User: The target is a bacterial N-acetyltransferase domain-containing protein.

Target sequence: MSEKFNNILLRDFKPEDYPQVIDLWLATGLGGAQRGDNLEVITRTLAHGGKLIILTDTISDKIIGTSWLTNDFRRIYLHHFCIDPAFQGKGLSHPLVIASVDYARLCGLQIKLEVHKDNTKAIELYKKHNFSFLGDYMVYIIRNL

Starting minibinder: NEEELEYLEEEFDELVNAMEFLINQYLQYLKNGELTPPLRSSFIEDFKIILKFQEQTLEEIEEVLKKQ

Here is the predicted structure of the unmutated complex.
């Protein structure tokens, strides 16, 4: 039996995780509290059909990956999918994507995401897991209201 | 070519690791007496996903080797 992953688990977010989660998101360029990724927002999304999946090393209690799923009751949206750089290239992204898609299936909803066009590795991962490119839709935002 | 083959072999290794991760999770639930019928079915589907990816990657490797 492989011991390589004996101490690495997928589990649900708990509030105590927030400092490490936000540090990981900042370190991987995904966002932070100033962009609305604060604990209150996370907690509210979890209370309304969302899920924040945590990949953790149980020996060190280090959080090494996340997948944040929000629910607008039409679809599940996947945000902030990341793995700590020291743990990349080991295949851990596959169970993390699978767990994310499994949650959407449990909810009975489609799952969507946005990915930067230059992130070819993530795009290939998502395509392998049956995400389809939707084509000509543009994403627009009003940053200040 | 050699770059394409190396890429595919790395993909296969990553899929082996993904399967090992899933197996360890499954066995942990089994050992703890927490492997409910719905959870067992979910793991079986997850195993099938990784097995399918492994089959596909091996087929791609065979295609590259035929072109050499």
């Amino acid at each position: 039996m492989s011991e390589k992953f004996n101490n690495i688990l997928l589990r649900d977010f708990k509030p105590e995780d927030y400092p490490q989660v936000i540090d990981l998101w900042l370190a991987t360029g995904l966002g932070g509290a100033q962009r609305g990724d604060n604990l209150e927002v996370i907690t509210r999304t979890l209370a309304h059909g969302g899920k924040l999946i945590i990949l953790t090393d149980t020996i060190s209690d280090k959080i090494i990956g996340t997948s944040w799923l929000t629910n607008d009751f039409r679809r599940i949206y996947l945000h902030h999918f990341c793995i700590d750089p020291a743990f990349q290239g080991k295949g851990l992204s596959h169970p993390l994507v699978i767990a994310s898609v499994d949650y959407a299936r449990l909810c009975g909803l489609q799952i969507k995401l946005e990915v930067h066009k230059d992130n070819t590795k993530a795009i290939e991962l998502y395509k392998k897991h049956n995400f389809s490119f939707l084509g000509d839709y543009m994403v627009y935002i009003i940053r200040n209201l | 070519n050699e770059e394409e083959l190396e890429y595919l072999e790395e993909e296969f290794d990553e899929l082996v690791n993904a399967m090992e991760f899933l197996i360890n999770q499954y066995l942990q639930y089994l050992k703890n007496g927490e492997l409910t019928p719905p959870l067992r079915s979910s793991f079986i589907e997850d195993f099938k996903i990784i097995l399918k990816f492994q089959e596909q990657t091996l087929e791609e490797i065979e295609e590259v080797l035929k072109k050499q």

Model: None of these binders has been made or tested, so all structures and binding effects here are predictions.

User: The first trial is E11Q+L15E+S42D. True or false: compared with the incumbent, our best design so far, it changes binding very little.

Model: True, as predicted, so the starting design stays. Binder E11 loses its salt bridge to target K128 on becoming glutamine, but E15 forms one in place of leucine's contacts with target H94 and K128. One acid may be substituting for the other. D42 makes no lasting contact.

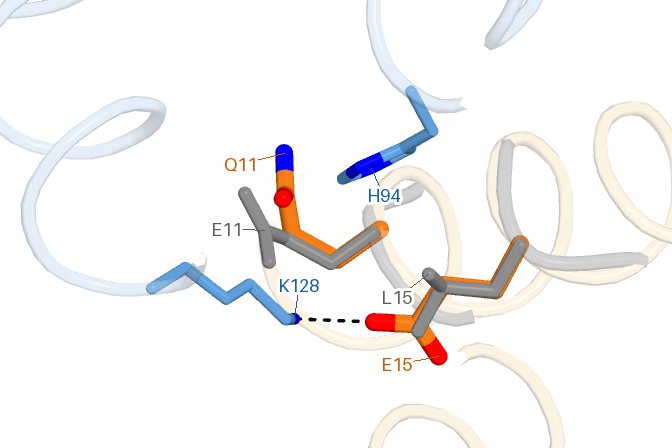
L15E and E11Q near target H94 and K128, with old side chains gray, new ones orange and target residues blue. Dashes in these pictures mark polar contacts in a single prediction; some don't hold up in repeat predictions, and the text doesn't count them.

User: Would N17G+Q28R hurt how this binder sticks to the target?

Model: No, it is predicted to help, and this becomes the incumbent. Both positions are in the binder's first helix. Glycine gives up N17's hydrogen bonds to target K4 and the K90 backbone. Meanwhile R28 lies against target L9, which glutamine only grazed, and hydrogen-bonds to the N6 backbone. Arginine's reach may explain the gain, but neither change is tested alone.

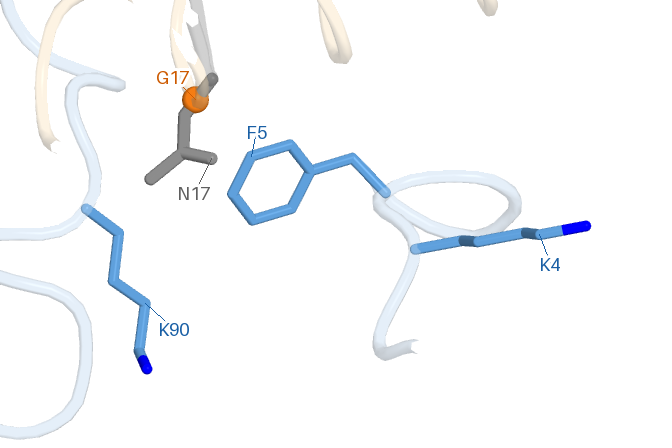
N17G beside target K4, F5 and K90.

User: Is E11L+E14Y bad news for binding?

Model: Yes, very bad news in the prediction, which finds no reliable placement for the binder. The incumbent's E11 and E14 form salt bridges with target K128 and K121. Leucine and tyrosine cannot supply that negative charge, a plausible reason for the loss.

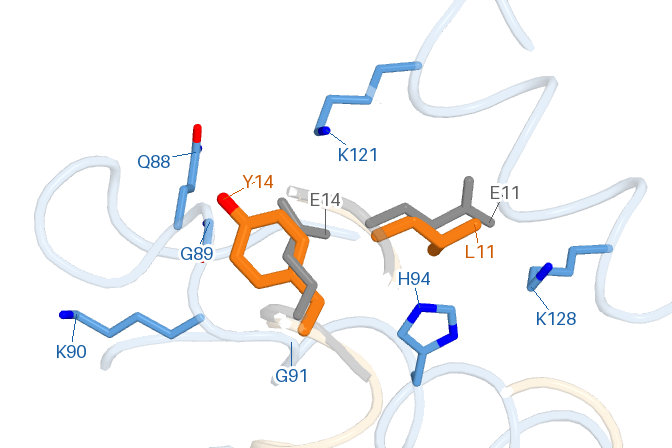
E14Y and E11L laid onto the earlier pose, near target G89, K121 and K128.

User: If the binder carried L22Y+I49R, would its binding get stronger?

Model: No, predicted binding stays about the same, so neither is kept. The larger Y22 rests on target P95 and I98, where leucine only brushed P95. In the second helix, however, R49 brings a positive charge close to target R105. Better packing and repulsion may cancel.

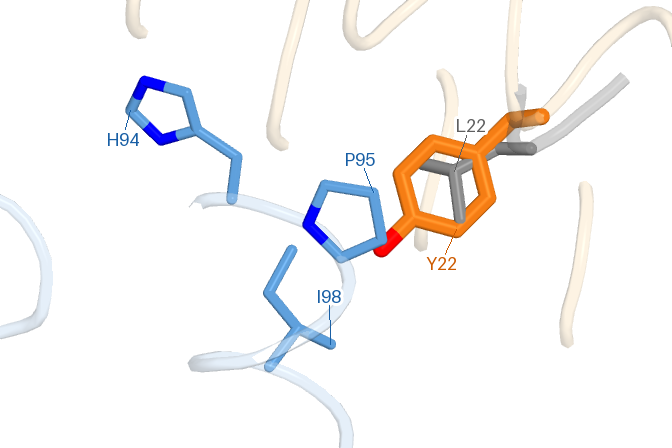
L22Y beside target H94, P95 and I98.

User: Does the E14V+F21Q variant represent an improvement?

Model: No, a large predicted regression. Binder F21 normally sits among target F5, I8, L10, L55, L92 and P95, a nonpolar patch suited to an aromatic ring. With glutamine there, the binder takes a different pose, and Q21 meets target E3, P95 and I98. V14 also lacks the salt bridge to target K121, so either change could contribute.

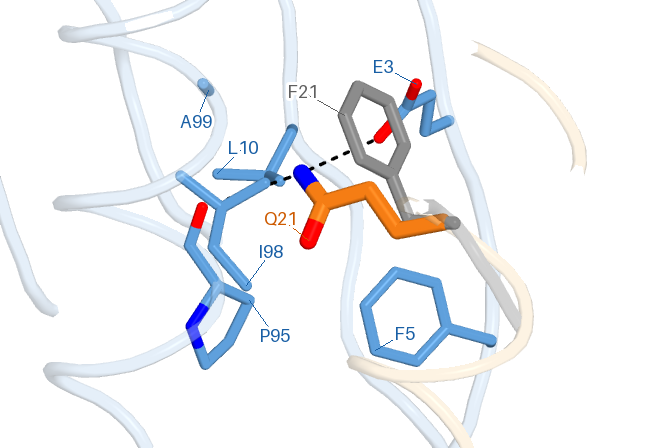
F21Q with the old binder laid onto the new pose, near target E3, F5, L10, P95 and I98.

User: Hypothetically, would Y7N+F21L+F53E make binding worse or better?

Model: Much worse, by prediction. L21 still reaches target I8, L10 and P95 but misses F5, L55 and L92, suggesting that leucine underfills the patch. N7 loses tyrosine's hydrogen bond to target E124. E53 trades phenylalanine's packing against target K128 and H129 for hydrogen bonds to H94 and H129. Their separate costs are unknown.

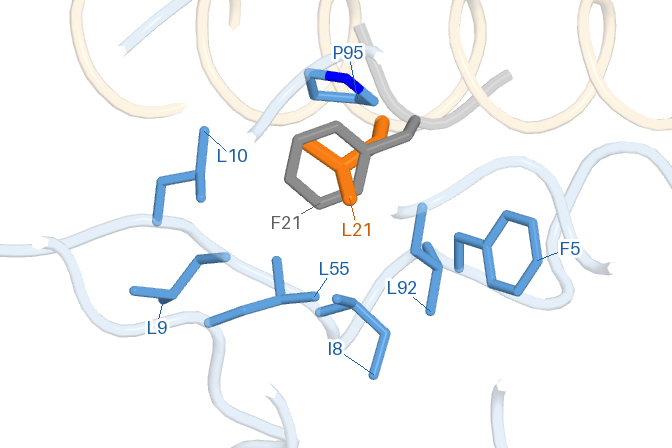
F21L among target F5, I8, L10, L55, L92 and P95.

User: True or false: N24A changes binding very little.

Model: False; predicted binding improves, and N24A joins the incumbent. Asparagine only skimmed target F5 and N6, whereas alanine settles against F5. Binder L15 also gains contact with target K128. A small, helix-favoring side chain probably fits better beside the aromatic ring.

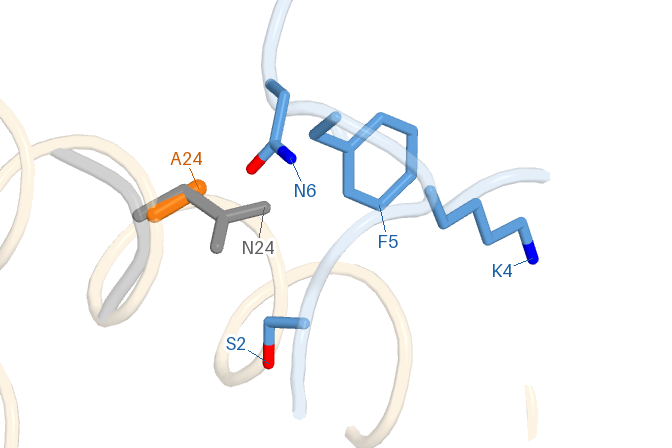
N24A near target S2, K4, F5 and N6.

User: Would L27K hurt the binder's grip?

Model: No, the prediction shows no real effect, and leucine stays. It touches M1 at the very start of the target chain, while lysine finds no consistent partner. That peripheral contact seems to be worth little.

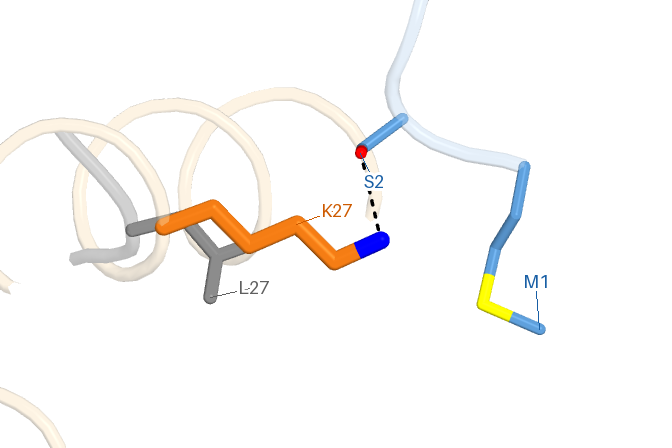
L27K near target M1 and S2.

User: Is E20K+F21E bad news for the binder?

Model: Yes, predicted binding is far worse, with no trustworthy pose. Binder E20 lay against target S2 and F5, and its charge is now reversed. Position 21 offers a carboxylate to the nonpolar patch, where burying a charge would probably be costly.

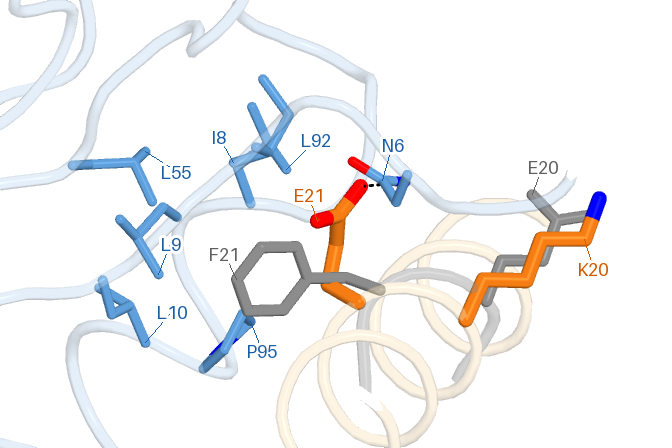
F21E and E20K near target I8, L10, L55, L92 and P95.

User: With L22Y+D46Y+F53L, would binding get stronger?

Model: Yes, it is predicted to strengthen, and all three enter the incumbent. Y22 again covers target P95 and I98. In the second helix, D46 sat near the like-charged target D102; tyrosine instead hydrogen-bonds to it and leans on I98. L53 keeps contact with target K128 but loses H129. Replacing repulsion with a hydrogen bond is a plausible benefit, though the credit belongs to the set.

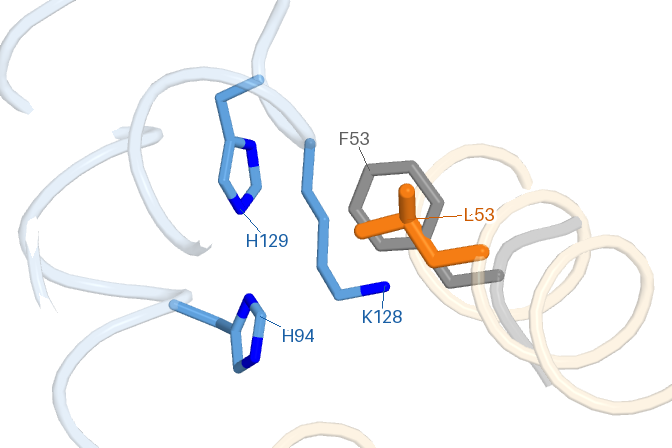
F53L beside target H94, K128 and H129.

User: Is E11Q+I23V+T57R an improvement?

Model: No, a predicted regression. Q11 loses the salt bridge to target K128, and R57 puts a positive charge near that same lysine. The bridge between binder E14 and target K121 also disappears, while V23 gains contact with target S2. Unlike in the first trial, no new acid compensates for E11Q, which may explain the difference.

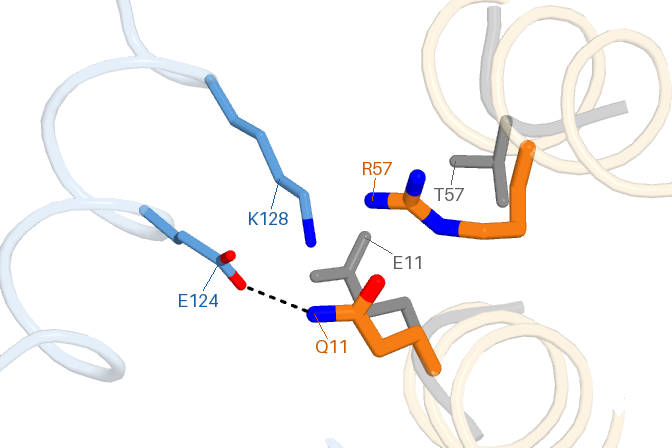
E11Q and T57R near target E124 and K128.

User: Would L27K+S42Q make binding worse or better?

Model: Neither, in the prediction, so the incumbent stands. This time K27 reaches target M1, where leucine only grazed S2, and Q42 just brushes target D102. These marginal contacts appear to add little.

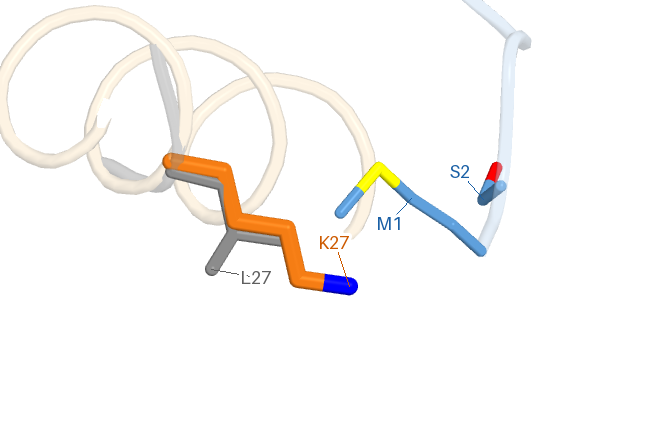
L27K alongside target M1 and S2.

User: True or false: E2Q+L58A changes binding very little.

Model: True, as modelled, and neither is adopted. These binder positions, one in each helix, have no stable contact with the target before or after, which probably explains their indifference.

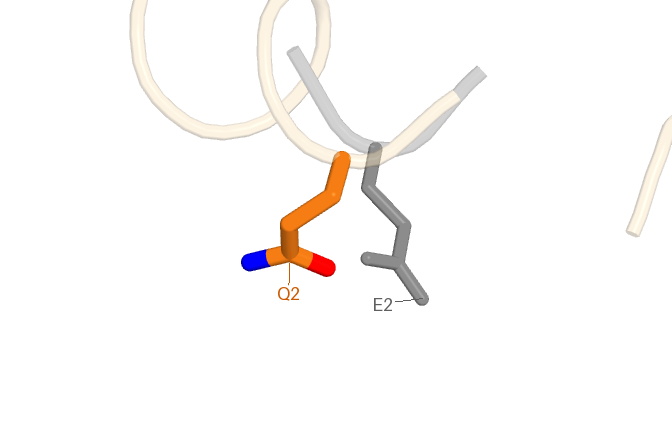
E2Q, with no target residue close enough to draw.

User: Would S42Q+Q54M+E55R hurt binding?

Model: No, no real effect is expected, and the incumbent remains. All three are in the second helix. Q42 again only skims target D102, while positions 54 and 55 engage nothing on the target with either old or new side chains.

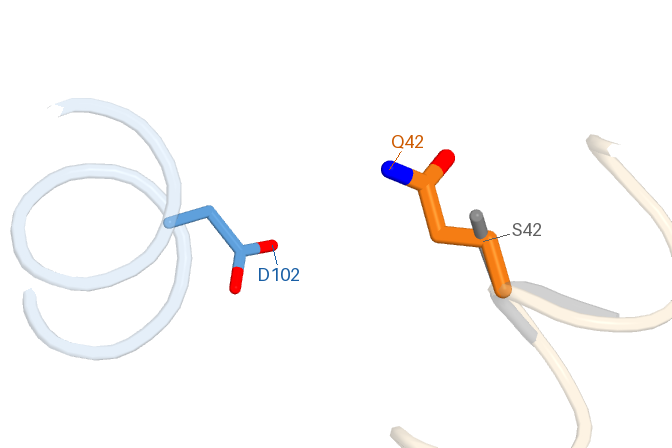
S42Q near target D102.

User: Is E20Q+L27Q+T57S bad news?

Model: No, it is predicted to be neither good nor bad, and is not kept. Binder E20 has a salt bridge to target K4 in this incumbent. Glutamine replaces it with a hydrogen bond and still rests on F5, so the charge seems dispensable. Q27 touches target M1, and S57 loses a faint contact with target K128.

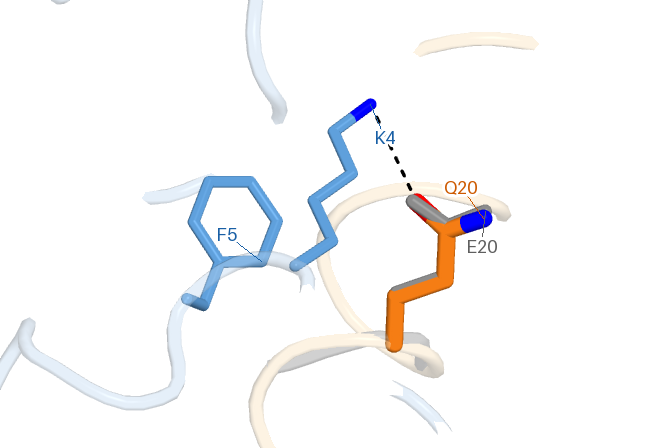
E20Q beside target K4 and F5.

User: If the binder carried E20A+F21R+I23V, would it bind more strongly?

Model: No, predicted binding weakens sharply, and no dependable pose emerges. Alanine cannot keep E20's bridge to target K4, and position 23 had only a glancing contact with target S2. I suspect F21R most, since it swaps the ring in the nonpolar patch for a charged group, but it is not isolated.

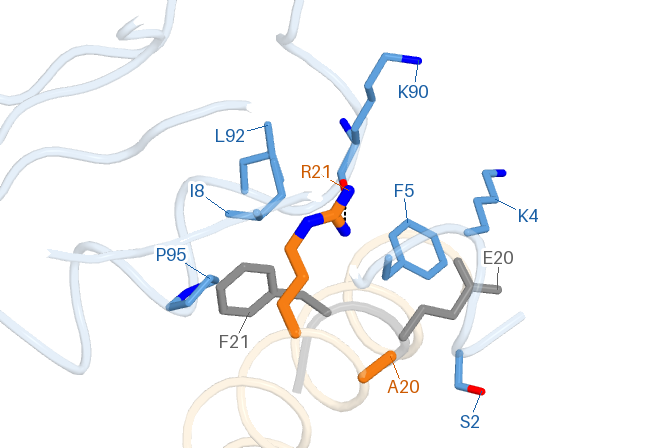
F21R and E20A near target K4, F5, I8, L92 and P95.

User: Does E14K+G17E+Y46R improve on the incumbent?

Model: No, it is a large predicted regression, despite new salt bridges from E17 to target K4 and from R46 to target D102. K14 loses glutamate's bridge to target K121 and lies against H94. Binder E20 loses its own bridge to K4, and A24 its contact with target F5. The charge reversal at 14 or added bulk at 17 may outweigh the new pairings.

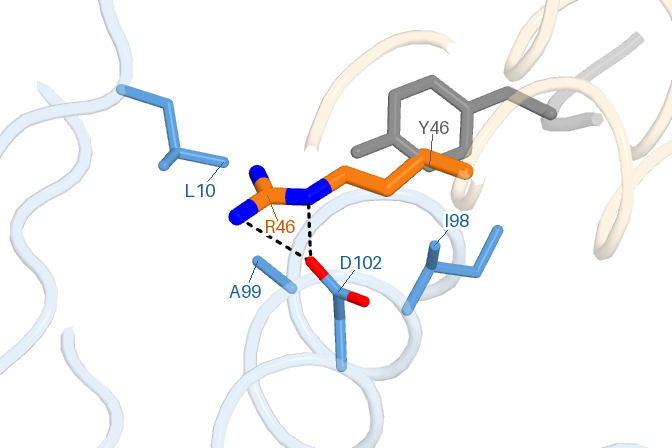
Y46R near target L10, I98, A99 and D102.

User: Hypothetically, would F21E+I23A+Y46V be worse or better?

Model: Far worse, by prediction, with no credible binding arrangement. Glutamate again replaces the ring facing the target's nonpolar patch, and valine cannot make Y46's hydrogen bond to target D102. I23 only grazed target S2, so its loss probably matters least.

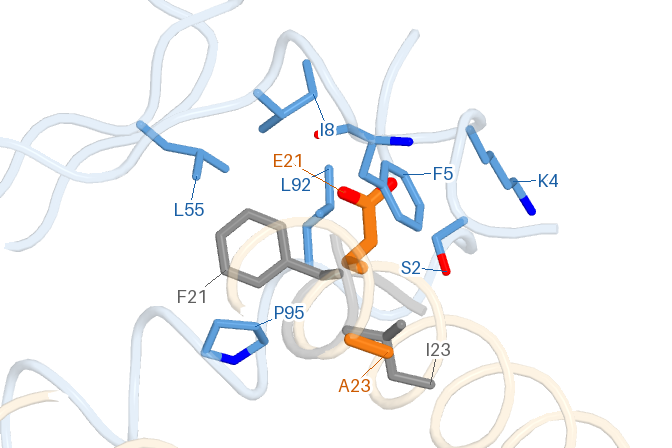
F21E and I23A laid onto the earlier pose, near target S2, F5, I8, L92 and P95.

User: True or false: A24T+Q25K+I50S changes binding very little.

Model: False; predicted binding deteriorates greatly. T24 gives up alanine's fit against target F5, instead touching N6 and hydrogen-bonding to the S2 backbone. K25 keeps the hydrogen bond to the target I8 backbone and adds one to that of F5. S50 loses light contacts with target H94 and I98. Poorer nonpolar packing may contribute, but the contacts do not explain so large a drop.

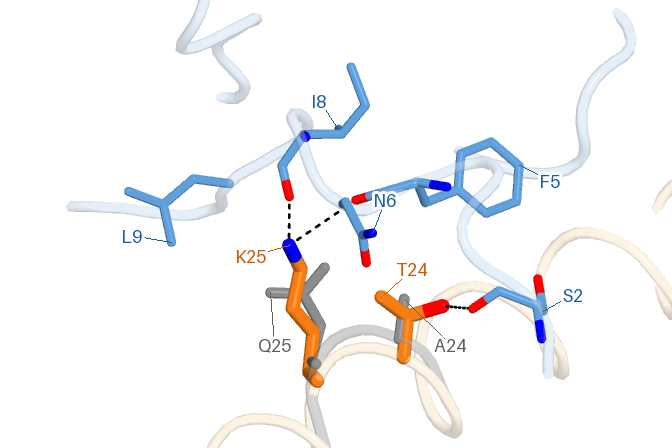
Q25K and A24T near target S2, F5, N6, I8 and L9.

User: Which design is best overall?

Model: The incumbent carrying N17G+L22Y+N24A+Q28R+D46Y+F53L. Its modelled interface is confident, and it is predicted to bind far better than the start.

Final sequence: NEEELEYLEEEFDELVGAMEFYIAQYLRYLKNGELTPPLRSSFIEYFKIILKLQEQTLEEIEEVLKKQ

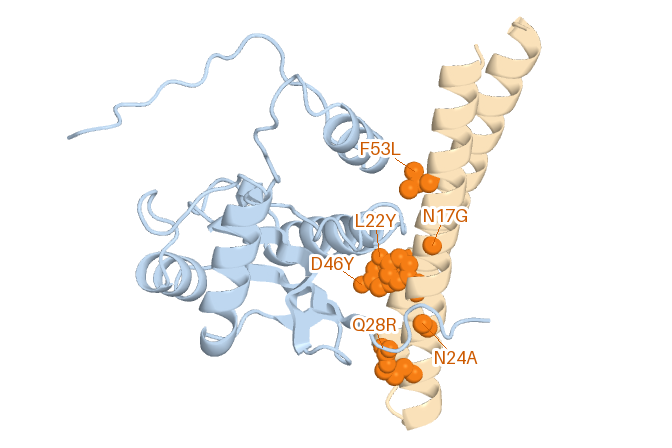
The whole final complex, with the target pale blue, the binder pale orange and side chains that differ from the start as orange spheres.

User: What does this target want from a binder?

Model: The predictions favor phenylalanine at binder position 21, against target F5, I8, L10, L92 and P95. Every variant replacing it fares far worse, although each carries other changes too. They also favor acids at 11 and 14, facing target K128 and K121, and a small alanine at 24 against target F5.

Other preferences come as sets. Glycine at 17 goes with arginine at 28, which reaches target L9 and the N6 backbone. Tyrosines at 22 and 46 cover target P95 and I98 and hydrogen-bond to D102, alongside leucine at 53 against K128. Binder L15 and A18 meet target H94, while Q25 bonds to the target I8 backbone. Binder positions 2, 27, 42, 54, 55 and 58 tolerate the changes tried.

The predictions argue against smaller, polar or charged residues at 21, removing the acids without compensation, and placing a positive charge beside target K128. Extra hydrogen bonds or salt bridges do not guarantee better predicted binding when existing contacts are lost along the way.